User: Which surface of the target does this binder cover? The target is a CheW-like domain-containing protein from an unclassified Clostridium, and the design is a 64-residue minibinder.

Target: METPYMLIYTGNLYFLIETDRIEAVVSRQKRMSGEVPVFLLDRLCGLTGDGENEYVLLLNAGDAKFGIAVEMAEGLLNVKDTDQLFLPEEVRCRANQYLEAAVPIDREECPAAYCVNVLELYKKAVETEPSYWM

Starting binder: PSELEEFILNLKKNPGILVDPEEYLDEELERRVARLRERYPKLAEEWRREVKRIKEEYYRRLRQ

The two are predicted to dock like this:
Amino acid sequence: METPYMLIYTGNLYFLIETDRIEAVVSRQKRMSGEVPVFLLDRLCGLTGDGENEYVLLLNAGDAKFGIAVEMAEGLLNVKDTDQLFLPEEVRCRANQYLEAAVPIDREECPAAYCVNVLELYKKAVETEPSYWM
Amino acid sequence: PSELEEFILNLKKNPGILVDPEEYLDEELERRVARLRERYPKLAEEWRREVKRIKEEYYRRLRQ
Repeated sequence: METPYMLIYTGNLYFLIETDRIEAVVSRQKRMSGEVPVFLLDRLCGLTGDGENEYVLLLNAGDAKFGIAVEMAEGLLNVKDTDQLFLPEEVRCRANQYLEAAVPIDREECPAAYCVNVLELYKKAVETEPSYWM
Repeated sequence: PSELEEFILNLKKNPGILVDPEEYLDEELERRVARLRERYPKLAEEWRREVKRIKEEYYRRLRQ
């Protein structure tokens, strides 16, 4: 079984977000006025990327909506369930609850992308200090 | 090397993703490392080193 994801890049890592959770992708400059909170994904992950976070993904977290700013939204990738390498319980903790699995991708410099649980990401975002907000 | 080991090691670029310093005691860390070592020995040692470094720095700051 295959599931469509959006492949995104920020913080020098690749991430995957299910398209069913994505309501829109907009440029940061053309973003509609502040209807939802927007967070820097690289900062939420404790990363610092080399580029500008020029794109915003508008996400559905059940009853809530929020945005994440990222460096690049590279396009759609169909991911087979059997390609998901779930993180071992031994390394899971509160700090990484939003990361579910790693998926091999065809990128020489960074051969994996990380599947994001959008609901857990939202929980982390709203509990985080305001300095991670856009 | 296992694809999973490489993926997890890429996350060590941000040690804050690897552990909450107060989440569990050192005894639990050693249990997790022991289980992880059986299948991912290189990852287990790298992860143990990073978690210990993070916890030591955290507690050092609390003592100031």

Advisor: It covers the target's long loop from Leu85 to Leu99, neighbouring strand residues such as Pro104 and Tyr114, and a patch around Cys45 and Leu47. All structures and binding changes here are computed predictions, not laboratory measurements.

User: Does a variant with arginine in place of Glu6, threonine in place of Ile17 and aspartate in place of Glu23 bind better than the start?

Advisor: Glu6 grazes target Pro111. Ile17 and Glu23 rest on target Cys45 and Cys93, with hydrogen bonds to Asn96 and the Arg94 backbone, respectively. The designs are predicted to be on par, so the start stays. Thr17 touches target Cys45 and Leu47, and Asp23 keeps the backbone bond, which may explain the tolerance.

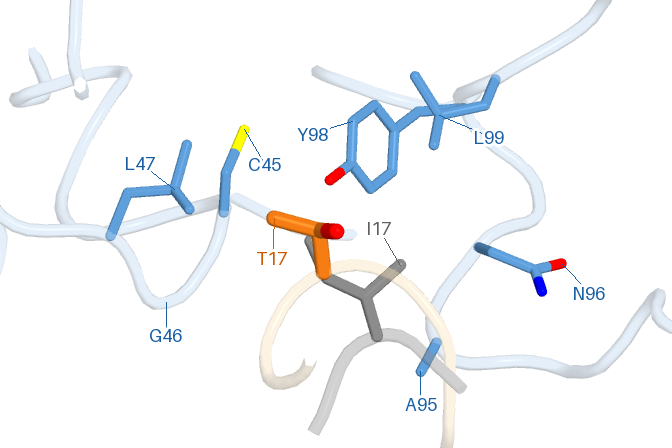
Threonine in place of Ile17 near target Cys45, Leu47 and Asn96, with the old side chain gray, the new one orange and target residues blue. Here and below, any dashes link polar atoms that lie close in one sampled model; the description keeps to bonds found in a majority of the models.

User: How do arginine in place of Lys13 and phenylalanine in place of Arg35 affect recognition?

Advisor: Lys13 brushes target Asn12, while Arg35 forms a salt bridge with target Glu90. Predicted recognition suffers, and the binder cannot be placed reliably. Losing the charge pair is a plausible cause.

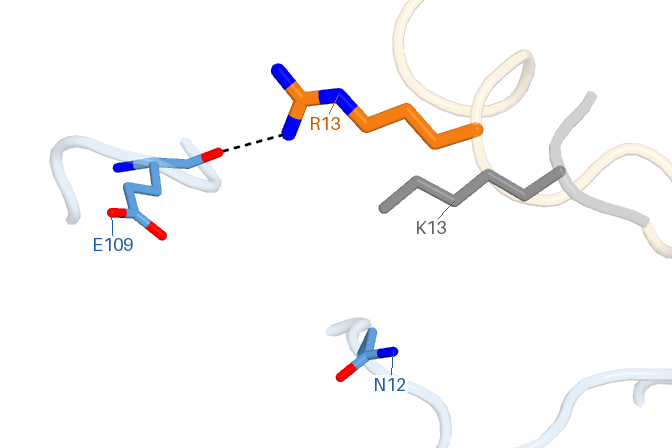
Arginine in place of Lys13, near target Asn12 and Glu109.

User: Is arginine in place of Lys13 with methionine in place of Leu18 predicted to be better?

Advisor: Both original residues make only light contact, Leu18 with target Val91, Cys93 and Asn96. No, it is predicted comparable and is not kept. Met18 makes a backbone hydrogen bond to target Asn96, and Arg13 has no lasting partner. Since Arg13 seems tolerated, the previous setback probably came from position 35.

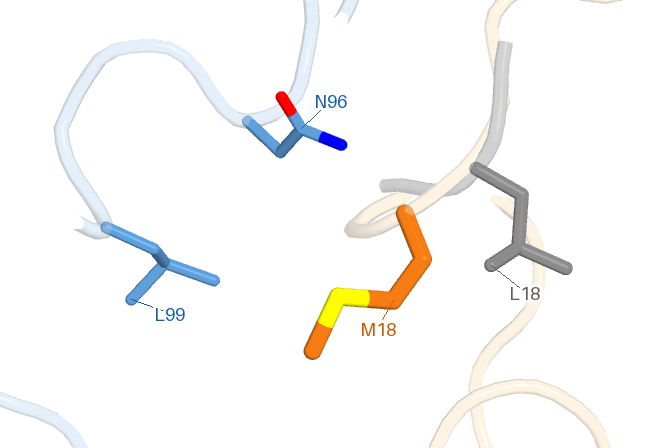
Methionine in place of Leu18, near target Asn96 and Leu99.

User: Is proline in place of Asn14 with tyrosine in place of Trp47 worth pursuing?

Advisor: Asn14 lies against target Leu47, and the binder's Trp47 against target Val91. No, predicted binding is far worse, with no dependable pose. Proline may restrict the loop, or the smaller ring may cover the valine poorly.

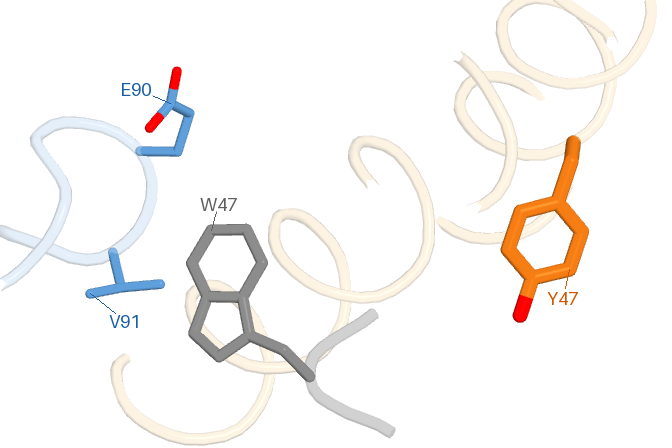
Tyrosine in place of Trp47, overlaid on the earlier pose near target Glu90 and Val91.

User: What follows from tyrosine in place of Leu11, arginine in place of Ile17 and histidine in place of Arg32?

Advisor: Leu11 meets target Leu99 and Tyr114, Ile17 meets target Cys45, and Arg32 hydrogen-bonds to the target backbone at Glu90 and Arg92. Modelled binding becomes much weaker, and the placement is uncertain. Histidine probably lacks arginine's reach, and a charge at 17 may suit its nonpolar surroundings poorly.

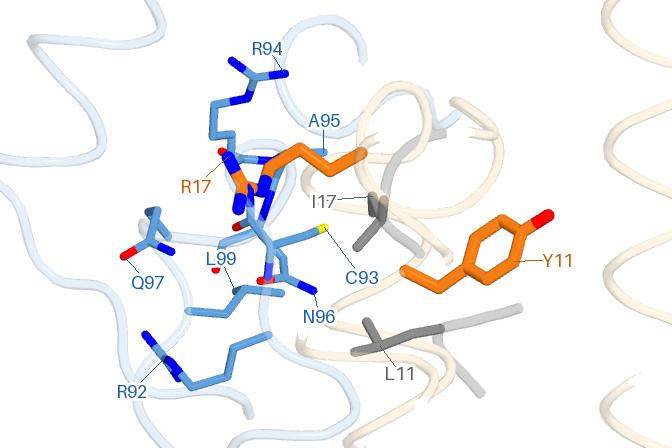
Arginine in place of Ile17 and tyrosine in place of Leu11, overlaid on the earlier pose near target Asn96 and Leu99.

User: Do arginine in place of Lys13, proline in place of Glu22 and glutamate in place of Arg35 make a better binder?

Advisor: Lys13 and Glu22 skim target Asn12 and Arg94, whereas Arg35 pairs with target Glu90. No, the prediction is a much poorer binder without a settled pose. Glu35 could repel that target glutamate, though the proline may also contribute.

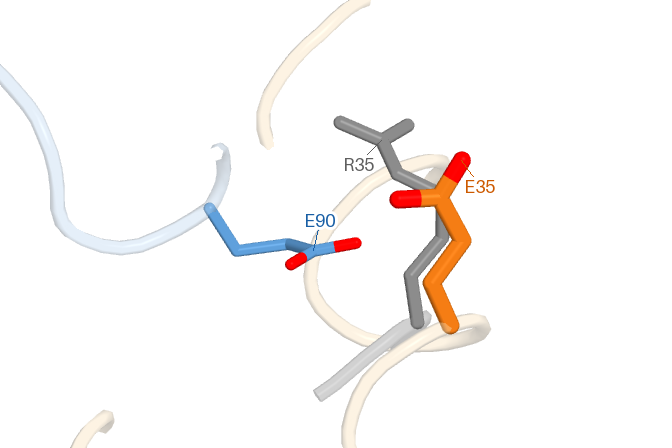
Glutamate in place of Arg35, overlaid on the earlier pose beside target Glu90.

User: How does recognition respond to aspartate in place of Asn14, leucine in place of Asp20 and glycine in place of Glu23?

Advisor: Asn14 touches target Leu47, while Asp20 and Glu23 hold target Arg94 by its charge and its backbone. Predicted recognition suffers greatly, and no clear arrangement emerges. Leucine cannot form the salt bridge, and glycine may loosen the loop.

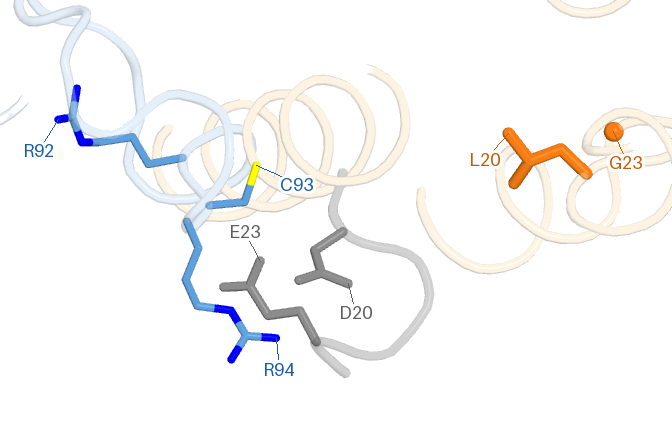
Leucine in place of Asp20 and glycine in place of Glu23, overlaid on the earlier pose near target Cys93 and Arg94.

User: Is histidine in place of Leu11 with tyrosine in place of Ile17 predicted to be better?

Advisor: Leu11 sits against target Leu99 and Tyr114, and Ile17 against target Cys45. No, it is predicted worse, with no trustworthy placement. Polar rings may fit these surfaces less well than aliphatic side chains.

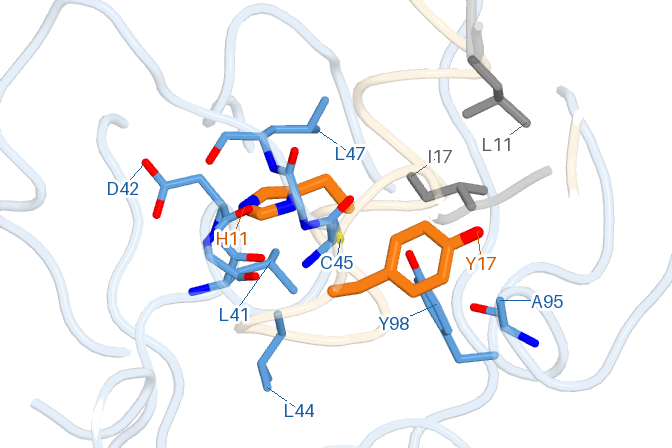
Tyrosine in place of Ile17 and histidine in place of Leu11, overlaid on the earlier pose near target Cys45, Leu47 and Tyr98.

User: Is alanine in place of Lys12 with threonine in place of Leu25 worth pursuing?

Advisor: Neither original residue contacts the target consistently. Yes, it is predicted to bind better and becomes the best design so far. The new residues also lack steady contacts, but binder Tyr24 now meets target Cys93 and hydrogen-bonds to the Val91 backbone. The benefit may be indirect, through loop shape.

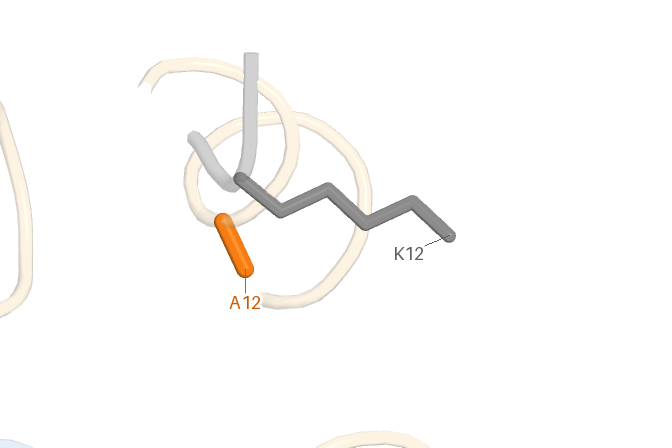
Alanine in place of Lys12, with no target residue close enough to draw.

User: On that design, what do valine in place of Ile17 and arginine in place of Glu23 do?

Advisor: Here Ile17 nestles against target Phe15, Cys45 and Leu99, and Glu23 bonds to the target's Arg94 backbone. Computed binding becomes weaker. Val17 contacts target Cys45 and Leu47, while Arg23 brings a positive charge close to target Arg94, so repulsion is a likely contributor.

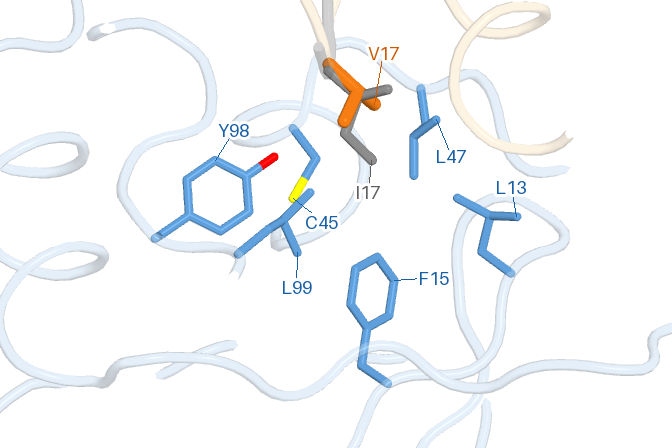
Valine in place of Ile17, near target Phe15, Cys45, Leu47 and Leu99.

User: Does phenylalanine in place of Tyr24 with glutamate in place of Arg49 beat the best design so far?

Advisor: Tyr24 touches target Cys93 and bonds to the Glu90 and Val91 backbone, while Arg49 has no steady partner. Yes, this is the better binder in the prediction, and both mutations carry forward. Phe24 still meets target Cys93, and Glu49 stays unengaged. The hydroxyl seems dispensable, but the contacts do not explain the gain.

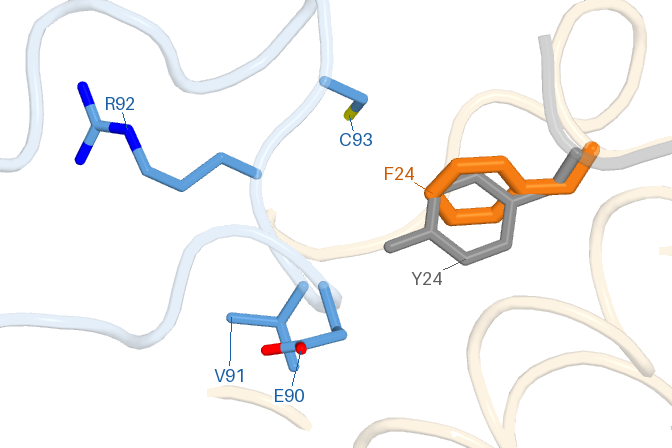
Phenylalanine in place of Tyr24, near target Glu90, Val91 and Cys93.

User: How do aspartate in place of Gly16, glutamine in place of Glu23 and tyrosine in place of Leu43 affect recognition?

Advisor: Gly16 grazes target Cys45 and Ala95, Glu23 engages target Cys93 and Arg94, and Leu43 has no regular contact. Predicted recognition improves, making this the best design so far. Gln23 keeps the bond to the target's Arg94 backbone, while Asp16 and Tyr43 find no stable partners. The pose shifts: binder Glu5 and Ile8 take over target Leu85 from Leu4 and Phe7. That repacking may help, but no single mutation can be credited.

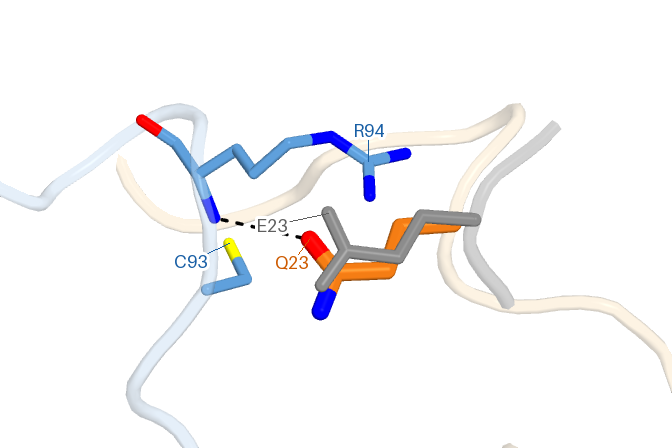
Glutamine in place of Glu23, beside target Cys93 and Arg94.

User: Is aspartate in place of Arg39 with lysine in place of Tyr40 predicted to improve on that?

Advisor: Arg39 now forms a salt bridge with target Glu90, and Tyr40 leans on target Pro88. No, it is predicted far worse. The binder shifts and neither replacement holds a contact, suggesting that the charge pair, the ring packing or both matter.

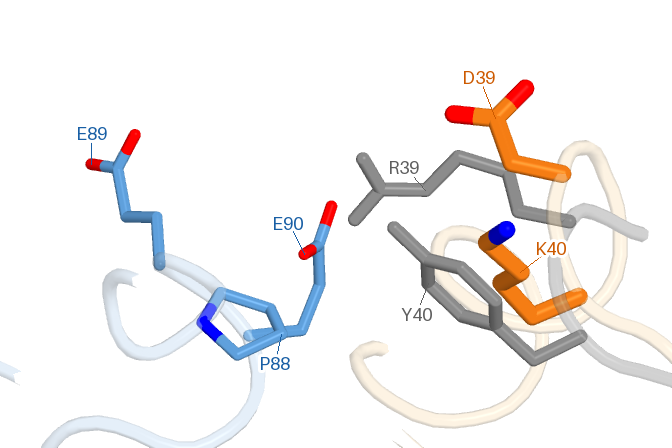
Aspartate in place of Arg39 and lysine in place of Tyr40, near target Pro88, Glu89 and Glu90.

User: Is glutamine in place of Phe7 with phenylalanine in place of Tyr40 worth pursuing?

Advisor: Phe7 only brushes target Pro88 and Val91, while Tyr40 rests on that proline. No, it is expected to bind far worse. Phe40 keeps its contact and Gln7 makes a backbone hydrogen bond to target Tyr114, but binder Leu9 leaves target Pro104 and Pro111. Rearrangement of this early loop may be responsible.

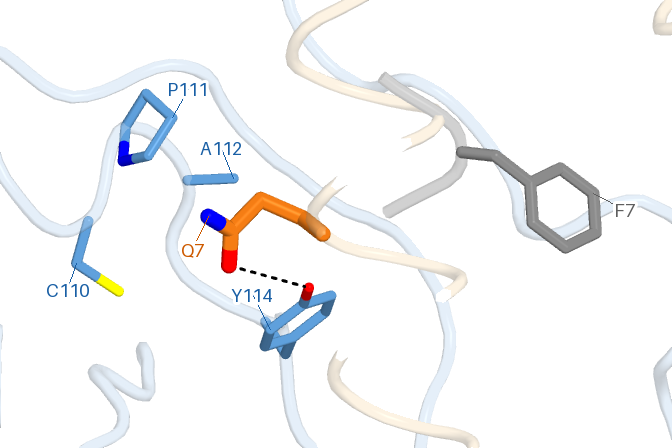
Glutamine in place of Phe7 near target Pro111 and Tyr114, with the old binder overlaid on the new pose.

User: What consequence do alanine in place of Leu11 and valine in place of Lys13 have?

Advisor: Leu11 lightly touches target Leu87 and Tyr114, and Lys13 now lies against target Pro111. Predicted binding becomes much weaker. Ala11 makes a backbone hydrogen bond to target Tyr114, but Val13 disengages and binder Leu4, Glu5 and Leu9 lose contacts. The shorter side chains may support the loop less well.

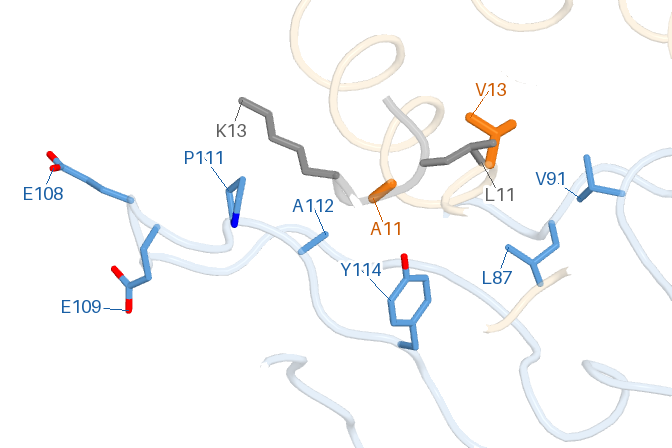
Alanine in place of Leu11 and valine in place of Lys13, near target Leu87, Pro111 and Tyr114.

User: Do serine in place of Asp20 and glycine in place of Arg32 give a better binder?

Advisor: Asp20 pairs with target Arg94, and Arg32 bonds to the target's Glu90 and Arg92 backbone. No, it is modelled as far poorer, with no reliable pose. Both polar anchors are probably lost, and their effects cannot be separated.

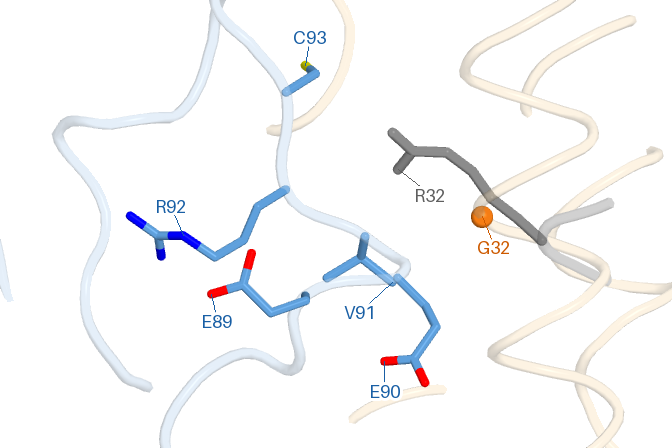
Glycine in place of Arg32, near target Glu90 and Arg92.

User: What happens to recognition with histidine in place of Leu9, serine in place of Ala12 and methionine in place of Leu36?

Advisor: Leu9 covers target Pro104 and Pro111, Ala12 meets target Tyr114, and Leu36 meets target Pro88 and Glu90. Predicted recognition suffers greatly. His9 and Ser12 lose steady contact, and Met36 retains only target Glu90. Polar side chains probably suit the proline and tyrosine rings poorly.

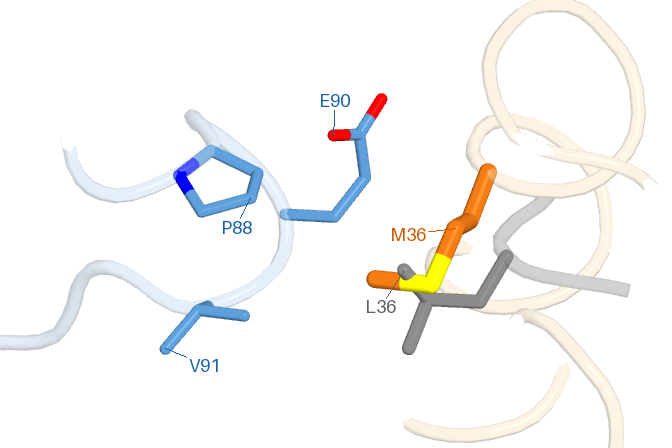
Methionine in place of Leu36, near target Pro88, Glu90 and Val91.

User: Is lysine in place of Phe24 with leucine in place of Arg35 predicted to be better?

Advisor: Phe24 rests on target Cys93, and Arg35 pairs with target Glu90. No, it is predicted far worse, and its position is unresolved. This again suggests that the salt bridge matters, though losing the ring may also hurt.

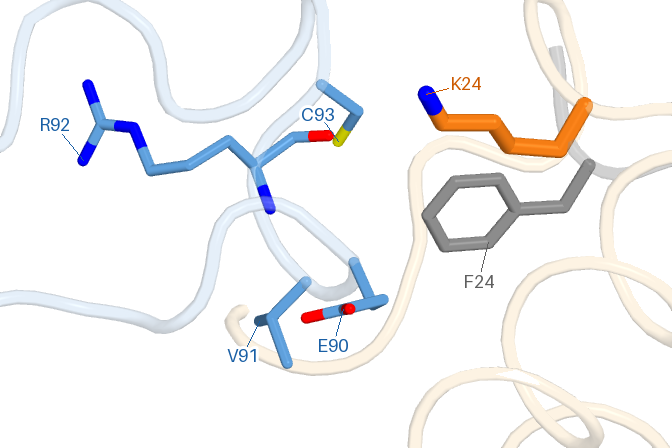
Lysine in place of Phe24, overlaid on the earlier pose near target Val91 and Cys93.

User: Is glycine in place of Ala12 with serine in place of Val19 worth pursuing?

Advisor: Ala12 contacts target Tyr114, and Val19 skims target Cys93 and Ala95. No, computed binding is far worse. Ser19 keeps those light contacts, but Gly12 disengages, the pose moves and binder Ile8 and Leu9 lose packing. A new salt bridge from Asp16 to target Lys124 apparently cannot compensate for what may be a looser loop.

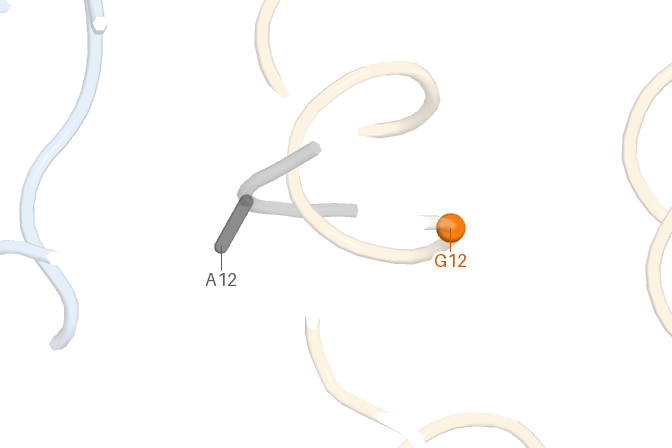
Glycine in place of Ala12, with the old binder overlaid on the new pose and no target residue close enough to draw.

User: Which design is best overall, and what does this target want?

Advisor: The best has alanine in place of Lys12, aspartate in place of Gly16, glutamine in place of Glu23, phenylalanine in place of Tyr24, threonine in place of Leu25, tyrosine in place of Leu43 and glutamate in place of Arg49. It is predicted to bind far better than the start, with a confidently modelled interface.

Final binder: PSELEEFILNLAKNPDILVDPEQFTDEELERRVARLRERYPKYAEEWREEVKRIKEEYYRRLRQ

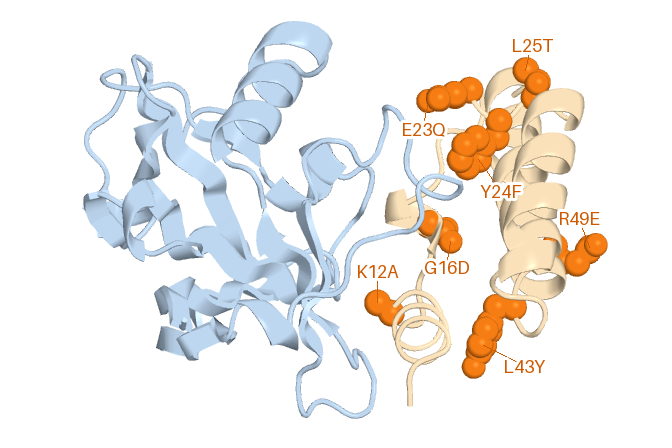
The final complex, with the target pale blue, the binder pale orange and side chains that differ from the start as orange spheres.

The predictions favor arginines at binder positions 35 and 39 to pair with target Glu90, and another at 32 to reach the nearby backbone. Target Arg94 is best met by aspartate at 20 and a hydrogen-bonding residue at 23, either acidic or neutral.

Around those anchors they favor nonpolar packing: Ile8 on target Leu85 and Leu87, Leu9 on target Pro104 and Pro111, Ala12 and Leu18 on target Tyr114, and Ile17 in the patch around target Cys45. Phe24 covers target Cys93, Leu36 and Tyr40 cover target Pro88, and Trp47 covers target Val91.

Because the mutations come in groups, these preferences are inferences. The predictions argue against like charges facing target Glu90 or Arg94, bulky polar residues at binder position 17, and trimming the final loop from 7 to 13 or making it more polar, even where a side chain hardly reaches the target.